Side-chain swaps in a minibinder for a bacterial DnaJ C-terminal domain-containing protein

The starting design is a helical minibinder of 88 residues that rests its second and third helices against strands and loops of the target, a bacterial chaperone DnaJ C-terminal domain-containing protein. The target sequence used here may be a single domain of that protein. All structures, and all gains, losses and ties, are computed estimates rather than measurements.

Target sequence: MRMARHPDLRVEGSDLVADLEVAPWEAVLGASVSVRTLEGEVMLKIPSGSVGGKKLRLRGQGLPREDGGRGDLYAVLQVQVPAQVDSGERKLWEEISQKSRWQPRGRS

Starting binder sequence: SEKERLLRRMRREERRFLKEVKAMKPYGVNPEEKRRRLKTAMEVVKELENPENYFRLLMQILKVYRKQLRRAKRRARRAARGGGGKKQ

Predicted complex (target, then binder):
């Protein structure tokens, strides 16, 4: 049975769009992650303070155009949280919850 | 397997492309970047468990590269036709 799983590369003109799943700490603290493209693996720097839905551009990693230029690849950040954590990690999440002043459904 | 069959088809298309590239050499068209990118894309497809969508994208890339080569050939032929003068 053939599986339909593959890197999710969507086409928009000559550009490609892919979801990039990232951990909350990668988005908050910044990270360098490997992204698989049609032309190999590329390191992508995630800036600190990145939010979900942010598009990070990998210049020149899209489809070639007939004029000789190239489109880009856009990695759309998809911040993921663990469904289950052990007791040690749970304590860390509780500490963040208690100390953070961030308001995700904010009034500002 | 399905993946092995797809990889064989991709290797055949790569060989056809490389022959086409050699035929463009007398026109001064340099395809080395396209060759390198195509080889890299083939290596990516080999690593996928289900490469079918990537195969379609690779074939689109080949189609565009062939058009680019034909355009470069036409430009080279026009330049040879009209290139008799020199700037002073």
């Amino acid at each position: 049975m053939r599986m339909a799983r593959h890197p999710d590369l969507r086409v928009e003109g000559s550009d490609l769009v892919a979801d990039l799943e990232v951990a909350p700490w990668e988005a908050v603290l910044g990270a360098s992650v490997s992204v698989r493209t049609l032309e190999g693996e590329v390191m992508l720097k995630i800036p600190s303070g990145s939010v979900g839905g942010k598009k990070l551009r990998l210049r020149g990693q899209g489809l070639p155009r007939e004029d000789g230029g190239r489109g880009d690849l856009y990695a759309v950040l998809q911040v993921q949280v663990p469904a289950q954590v052990d007791s040690g990690e749970r304590k860390l999440w509780e500490e963040i919850s208690q100390k953070s002043r961030w308001q995700p459904r904010g009034r500002s | 397997s399905e993946k092995e069959r797809l990889l064989r088809r991709m290797r055949r298309e790569e060989r056809r492309f490389l022959k086409e590239v050699k035929a463009m050499k007398p026109y001064g068209v340099n395809p080395e970047e396209k060759r390198r990118r195509l080889k890299t894309a083939m290596e990516v497809v080999k690593e996928l468990e289900n490469p079918e969508n990537y195969f379609r994208l690779l074939m689109q890339i080949l189609k565009v590269y062939r058009k680019q080569l034909r355009r470069a050939k036409r430009r080279a032929r026009r330049a040879a036709r009209g290139g008799g003068g020199k700037k002073q």

On binder helix 2, R37 forms a salt bridge with target E39 while lying near the like charge of target R70. Binder T40 and V44 lean on target E39 and L38, respectively, and binder E47 pairs with target R36. On helix 3, binder Y54 meets target L38, while binder I61, V64, Y65, K67, Q68 and R71 follow the target segment from L63 to E66. Each round makes a swap in the running best, initially this design, and compares the variant with it.

Round 1 makes L57R in helix 3, which ranks worse. The leucine only grazes target L9 and V11, but with arginine the binder has no reliable placement on the target. A long, charged side chain probably suits these hydrophobic neighbours poorly. L57 stays.

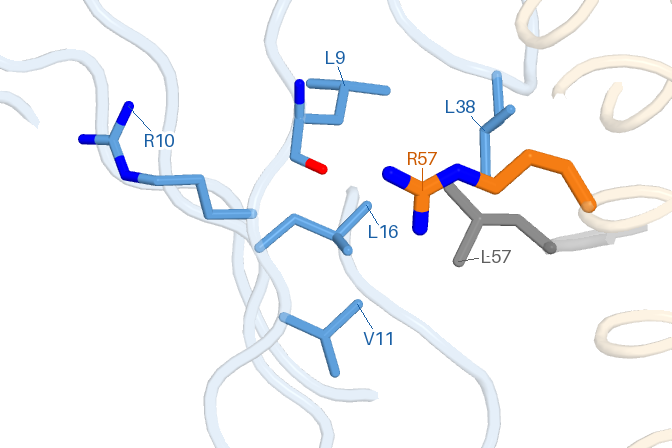
L57R is laid onto the earlier design's pose near target L9, R10, V11, L16 and L38, with the old side chain gray, the new one orange and target residues blue. The close-ups each come from a single predicted structure, whose polar contacts are dashed; the text counts only contacts that most of the models share.

In round 2, Y54W is disfavored by the calculation. The tyrosine on helix 3 lies against target L38, whereas the tryptophan variant yields no dependable model of the complex. The larger ring system may be hard to accommodate, although there are no new contacts to check this against. The swap is dropped.

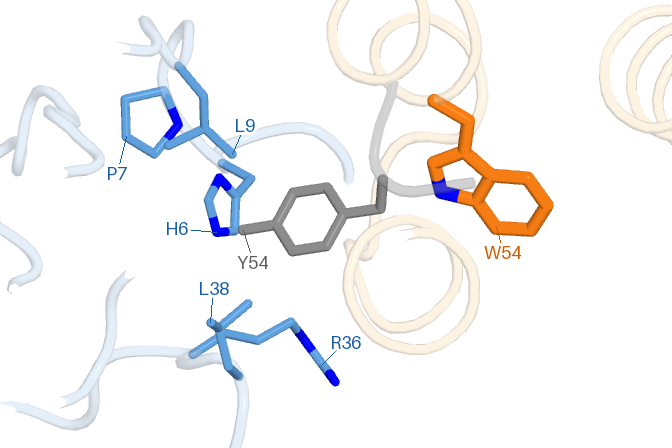
Y54W is shown with target H6, P7, L9, R36 and L38.

Round 3 introduces V45I in helix 2, and computed binding goes up sharply. Valine has no lasting contact with the target, and isoleucine, one carbon larger, just reaches target L38. More changes elsewhere: binder L48 settles against target L9, and binder E49 gains a backbone hydrogen bond to target D8, though this brings their negative charges close. Binder R37 loses its packing against target E39 but keeps the salt bridge. The benefit may therefore come from a reseating of the binder more than from the light new contact. V45I enters the running best.

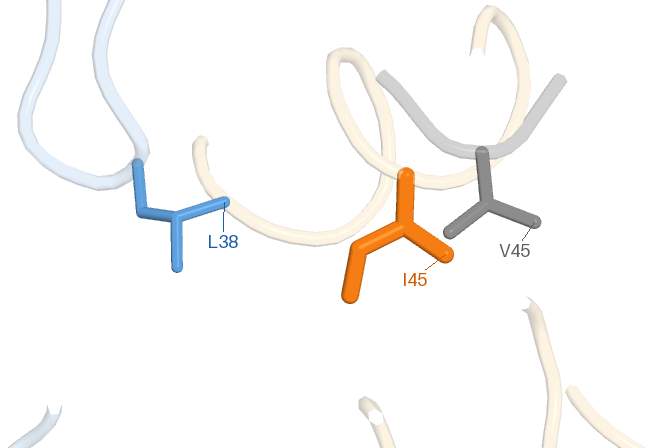
V45I is shown beside target L38, with the old binder laid onto the new pose.

Q60K, in round 4, ranks better. The glutamine on helix 3 brushes target V11, G13 and L63, while lysine makes firmer contact with V11. No salt bridge appears, so the long hydrocarbon stem of lysine is plausibly what suits this nonpolar spot. The running best becomes V45I+Q60K.

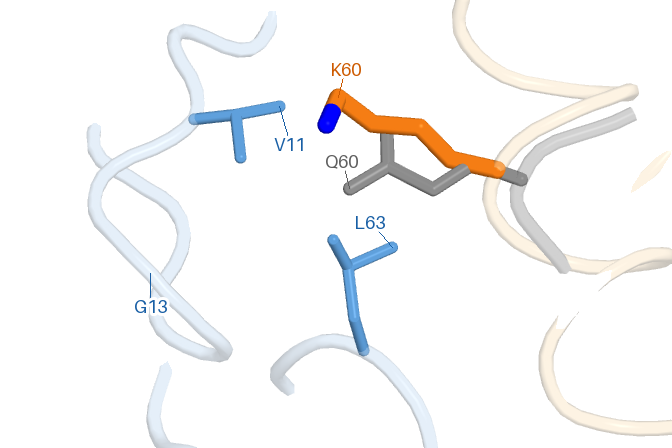
Q60K is shown among target V11, G13 and L63.

With R37E in round 5, computed binding goes down steeply. The arginine on helix 2 forms a salt bridge with target E39, and the glutamate variant cannot be placed with confidence. Reversing the charge presumably turns that attraction into repulsion, which the nearby positive charge of target R70 does not appear to offset. R37 is retained.

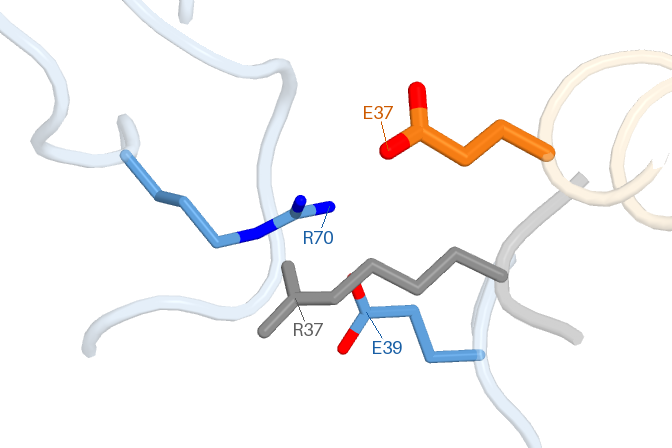
R37E is shown with target E39 and R70.

Round 6 tries I45W, which ranks far worse. Tryptophan loses the light touch of isoleucine on target L38 and finds no steady partner. Binder R37 now lies against target R70, but binder A41 comes away from target L38, binder L48 leaves target D8, and the backbone hydrogen bond between binder E47 and target H6 disappears. Taken with round 3, this suggests that position 45 rewards a little more reach than valine offers, while a bulky ring disturbs its neighbours. Isoleucine remains.

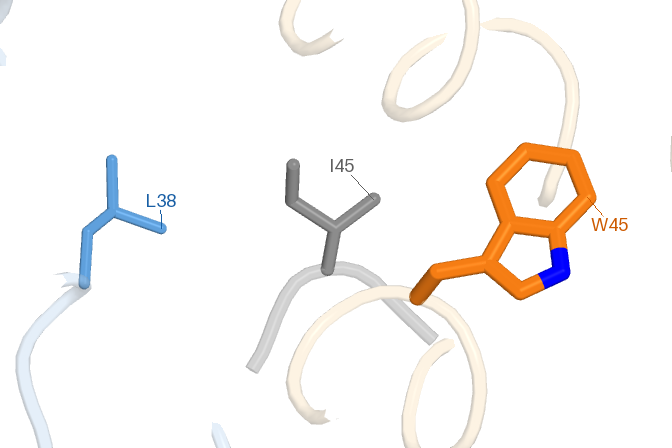
I45W is shown next to target L38.

N50P, the swap in round 7, is expected to hurt. The asparagine sits in the loop between binder helices 2 and 3 and makes a backbone hydrogen bond to target D8, whereas proline holds no steady contact. Binder V44, E47 and L48 also lose interactions with target H6. Proline lacks an amide hydrogen and restricts the backbone, either of which could unsettle this loop. New packing of binder K60 on target L63 and a salt bridge from binder R71 to target E66 do not make up the difference, and N50 is kept.

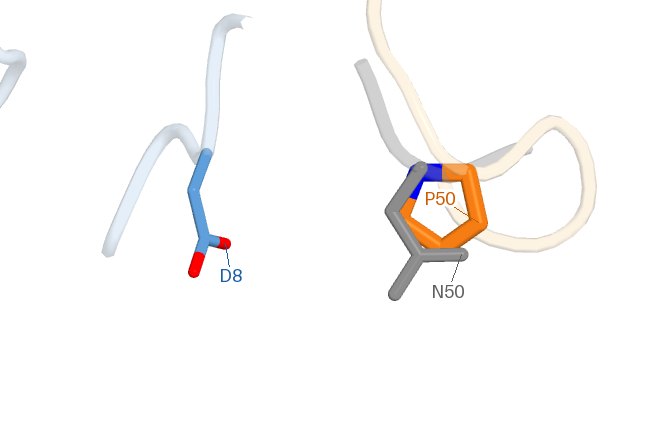
N50P is shown beside target D8.

In round 8, the calculation strongly disfavors L48Y. In the same loop, leucine nestles among target H6, D8 and L9, but tyrosine keeps only H6. Binder E47 loses its backbone bond to target H6, and binder E49 loses both its packing on target P7 and its backbone bond to target D8. The longer, flat side chain seems to displace the loop from a site that fits a branched aliphatic one. The running best is unchanged.

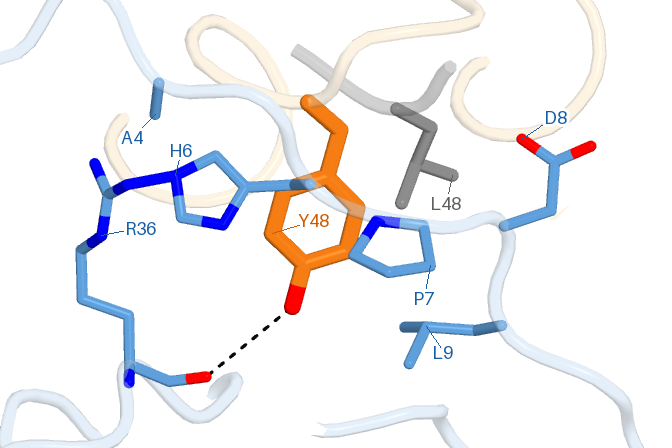
L48Y is shown with target A4, H6, P7, D8, L9 and R36.

Round 9 makes E47L at the end of helix 2, and the variant ranks far worse. Glutamate provides a salt bridge to target R36, and its backbone bonds to that of target H6. With leucine, no trustworthy pose emerges. Losing the charge pair may contribute, as may placing a nonpolar group in polar surroundings, but the causes cannot be separated. E47 stays.

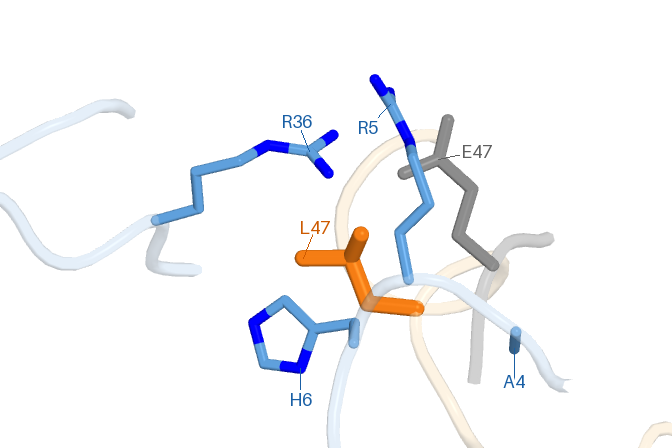
E47L is laid onto the earlier design's pose near target A4, R5, H6 and R36.

T40S leaves computed binding about the same in round 10. Threonine on helix 2 rests against target E39, while serine instead hydrogen-bonds to the backbone of target L38 and G40. The new polar contacts appear to balance the lost packing. The swap is not carried forward.

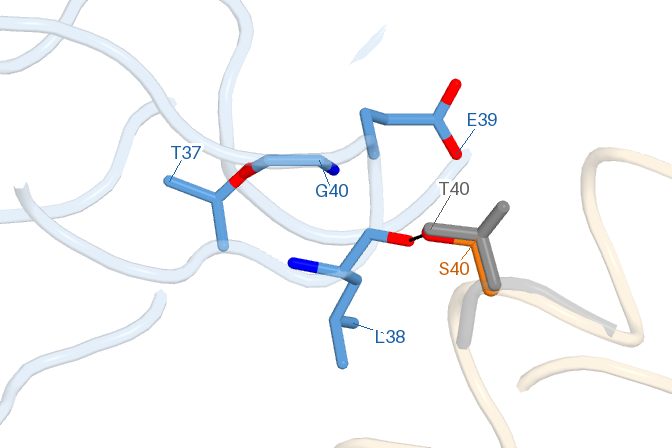
T40S is shown with target T37, L38, E39 and G40.

Round 11 tests K60W, and computed binding goes down. Where lysine lies against target V11, tryptophan spreads over target S14, L63 and P64 and hydrogen-bonds to the P64 backbone. Further along helix 3, however, binder Q68 loses its bond to the backbone of target R65 and its packing on target E66. The large ring seems to gain local contacts at the cost of fit elsewhere on the helix, so lysine remains.

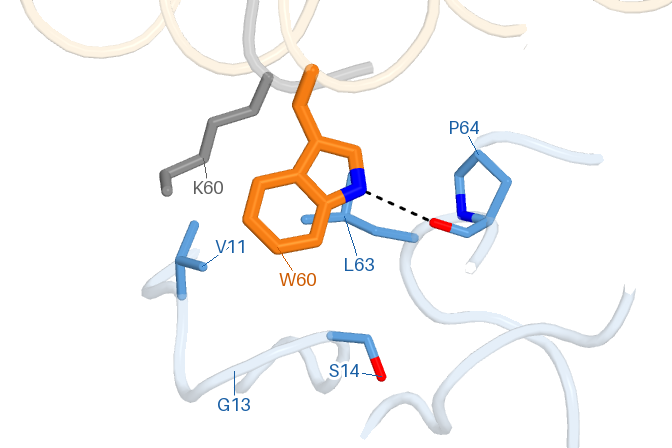
K60W is shown among target V11, G13, S14, L63 and P64.

In round 12, R37K ranks worse. Lysine preserves the positive charge, yet it only skims target L38 and E39 and does not reproduce the arginine's salt bridge to E39. Together with R37E, this suggests that the position needs both the charge and the reach or hydrogen-bonding geometry of arginine. The running best keeps R37.

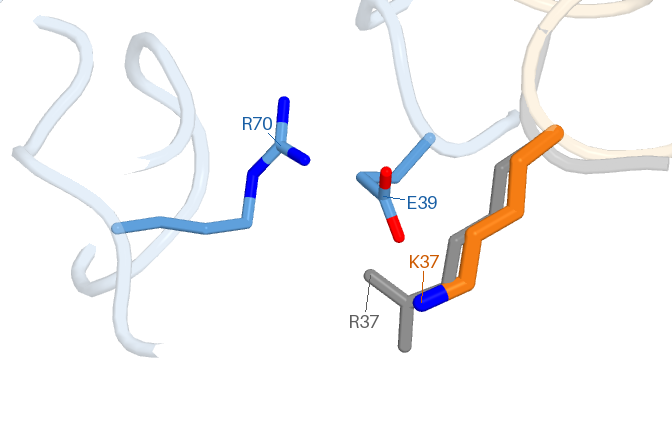
R37K is shown with target E39 and R70.

Y54R, in round 13, is favored by the calculation. In the running best the tyrosine no longer has a steady target contact, and arginine has none either. Elsewhere, binder I45 now sits firmly against target L38, and binder K60 adds target L63. Binder E49 is no longer close to the like charge of target D8, while binder E47 gives up its salt bridge to target R36, so that bridge appears dispensable here. The effect is probably indirect, and the contacts at position 54 do not explain why arginine is preferred and tryptophan is not. The running best is now V45I+Y54R+Q60K.

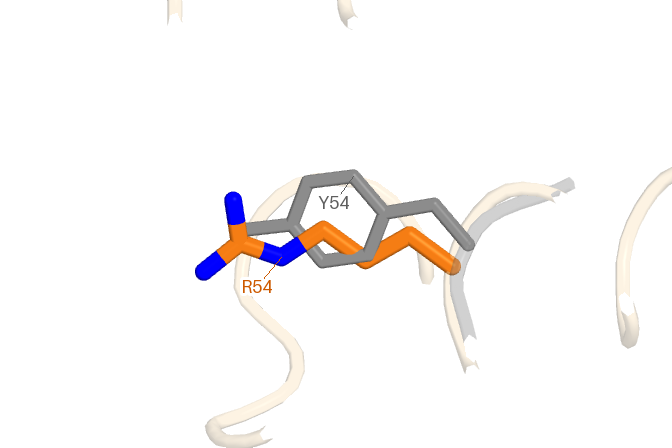
Y54R is shown with no target residue near enough to be drawn.

Round 14 makes E49K in the binder loop, which ranks about level with the running best. Both residues form a backbone-to-backbone hydrogen bond with target H6, and lysine exchanges packing on target P7 for a backbone bond to target D8. Tolerance of a charge reversal suggests that this position works mainly through its main chain. E49 is left in place.

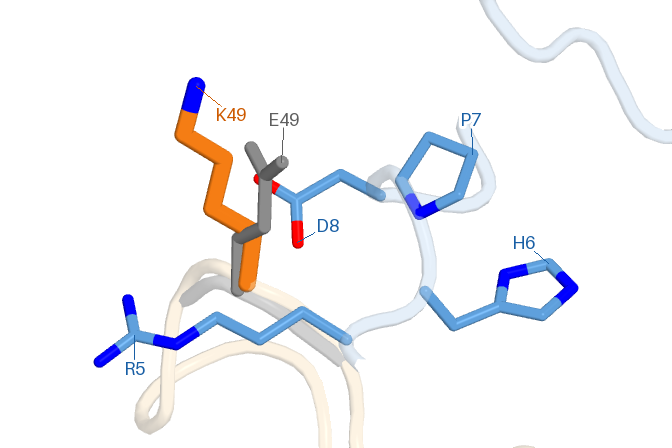
E49K is shown with target R5, H6, P7 and D8.

R71L is expected to make little difference in round 15. The arginine on helix 3 hydrogen-bonds to the backbone of target E66, a residue that leucine merely brushes. This bond lies at the edge of the interface, where competition from water may limit its value. The swap is not adopted.

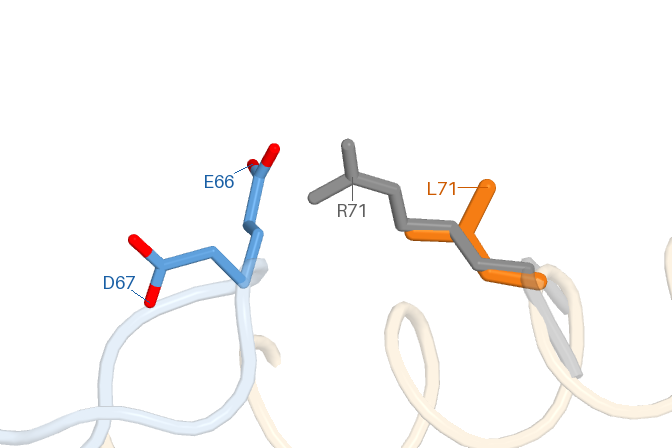
R71L is shown beside target E66 and D67.

In round 16, Y65W is strongly disfavored. Both rings lie against target P64, but with tryptophan, binder Q68, one turn along helix 3, loses its packing on target E66. The bulkier ring may shift the helix, although so small a change in contacts does not fully explain the size of the drop. Y65 stays.

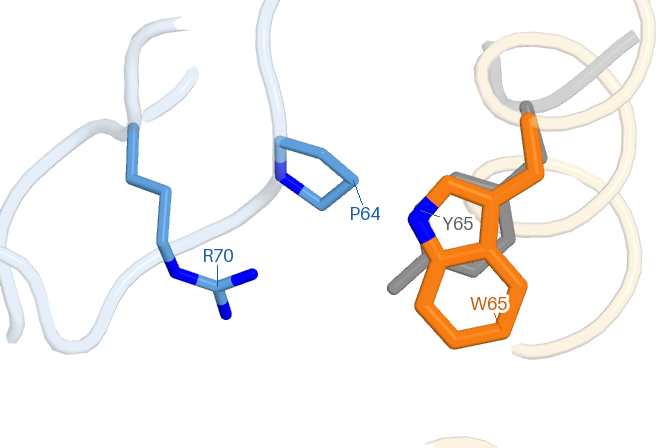
Y65W is shown with target P64 and R70.

The best design overall is V45I+Y54R+Q60K. It ranks far better than the starting design, and its interface is predicted with confidence.

Final binder sequence: SEKERLLRRMRREERRFLKEVKAMKPYGVNPEEKRRRLKTAMEVIKELENPENRFRLLMKILKVYRKQLRRAKRRARRAARGGGGKKQ

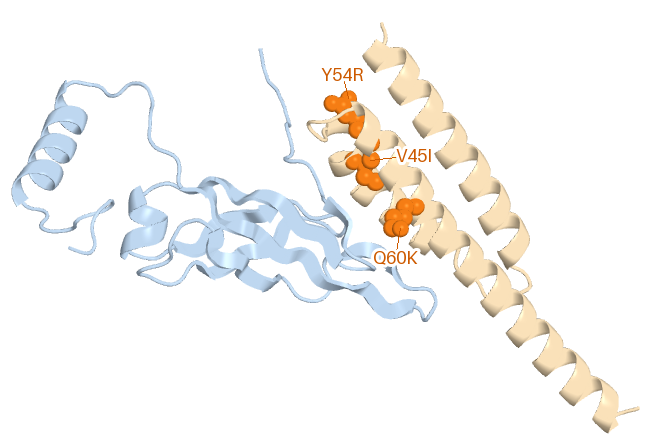
The whole final complex is shown with the target pale blue, the binder pale orange and the side chains changed by V45I+Y54R+Q60K as orange spheres.

For this target, the predictions favor closely fitted nonpolar contacts. Binder A41, V44 and I45 cover target L38, with isoleucine preferred at 45, and binder L48 and L57 meet target L9. Binder K60 spans target V11 and L63, and binder I61, V64 and Y65 gather around target P64. Among polar features, the predictions favor arginine at binder position 37 opposite target E39, glutamate over leucine at 47, and a backbone from 47 to 50 that can hydrogen-bond to target H6 and D8. Arginine is preferred at 54, apparently for indirect reasons. Binder N53, K67 and Q68 add polar contacts with target D8, R65 and E66, though these positions are not varied.

Binder positions 40, 49 and 71 tolerate the swaps tried. The calculation argues against tryptophan at 45, 54, 60 or 65, tyrosine at 48, proline at 50, arginine at 57, and glutamate or lysine at 37. In general, it favors side chains that fill their own site while leaving the binder loop and helix 3 seated on the target.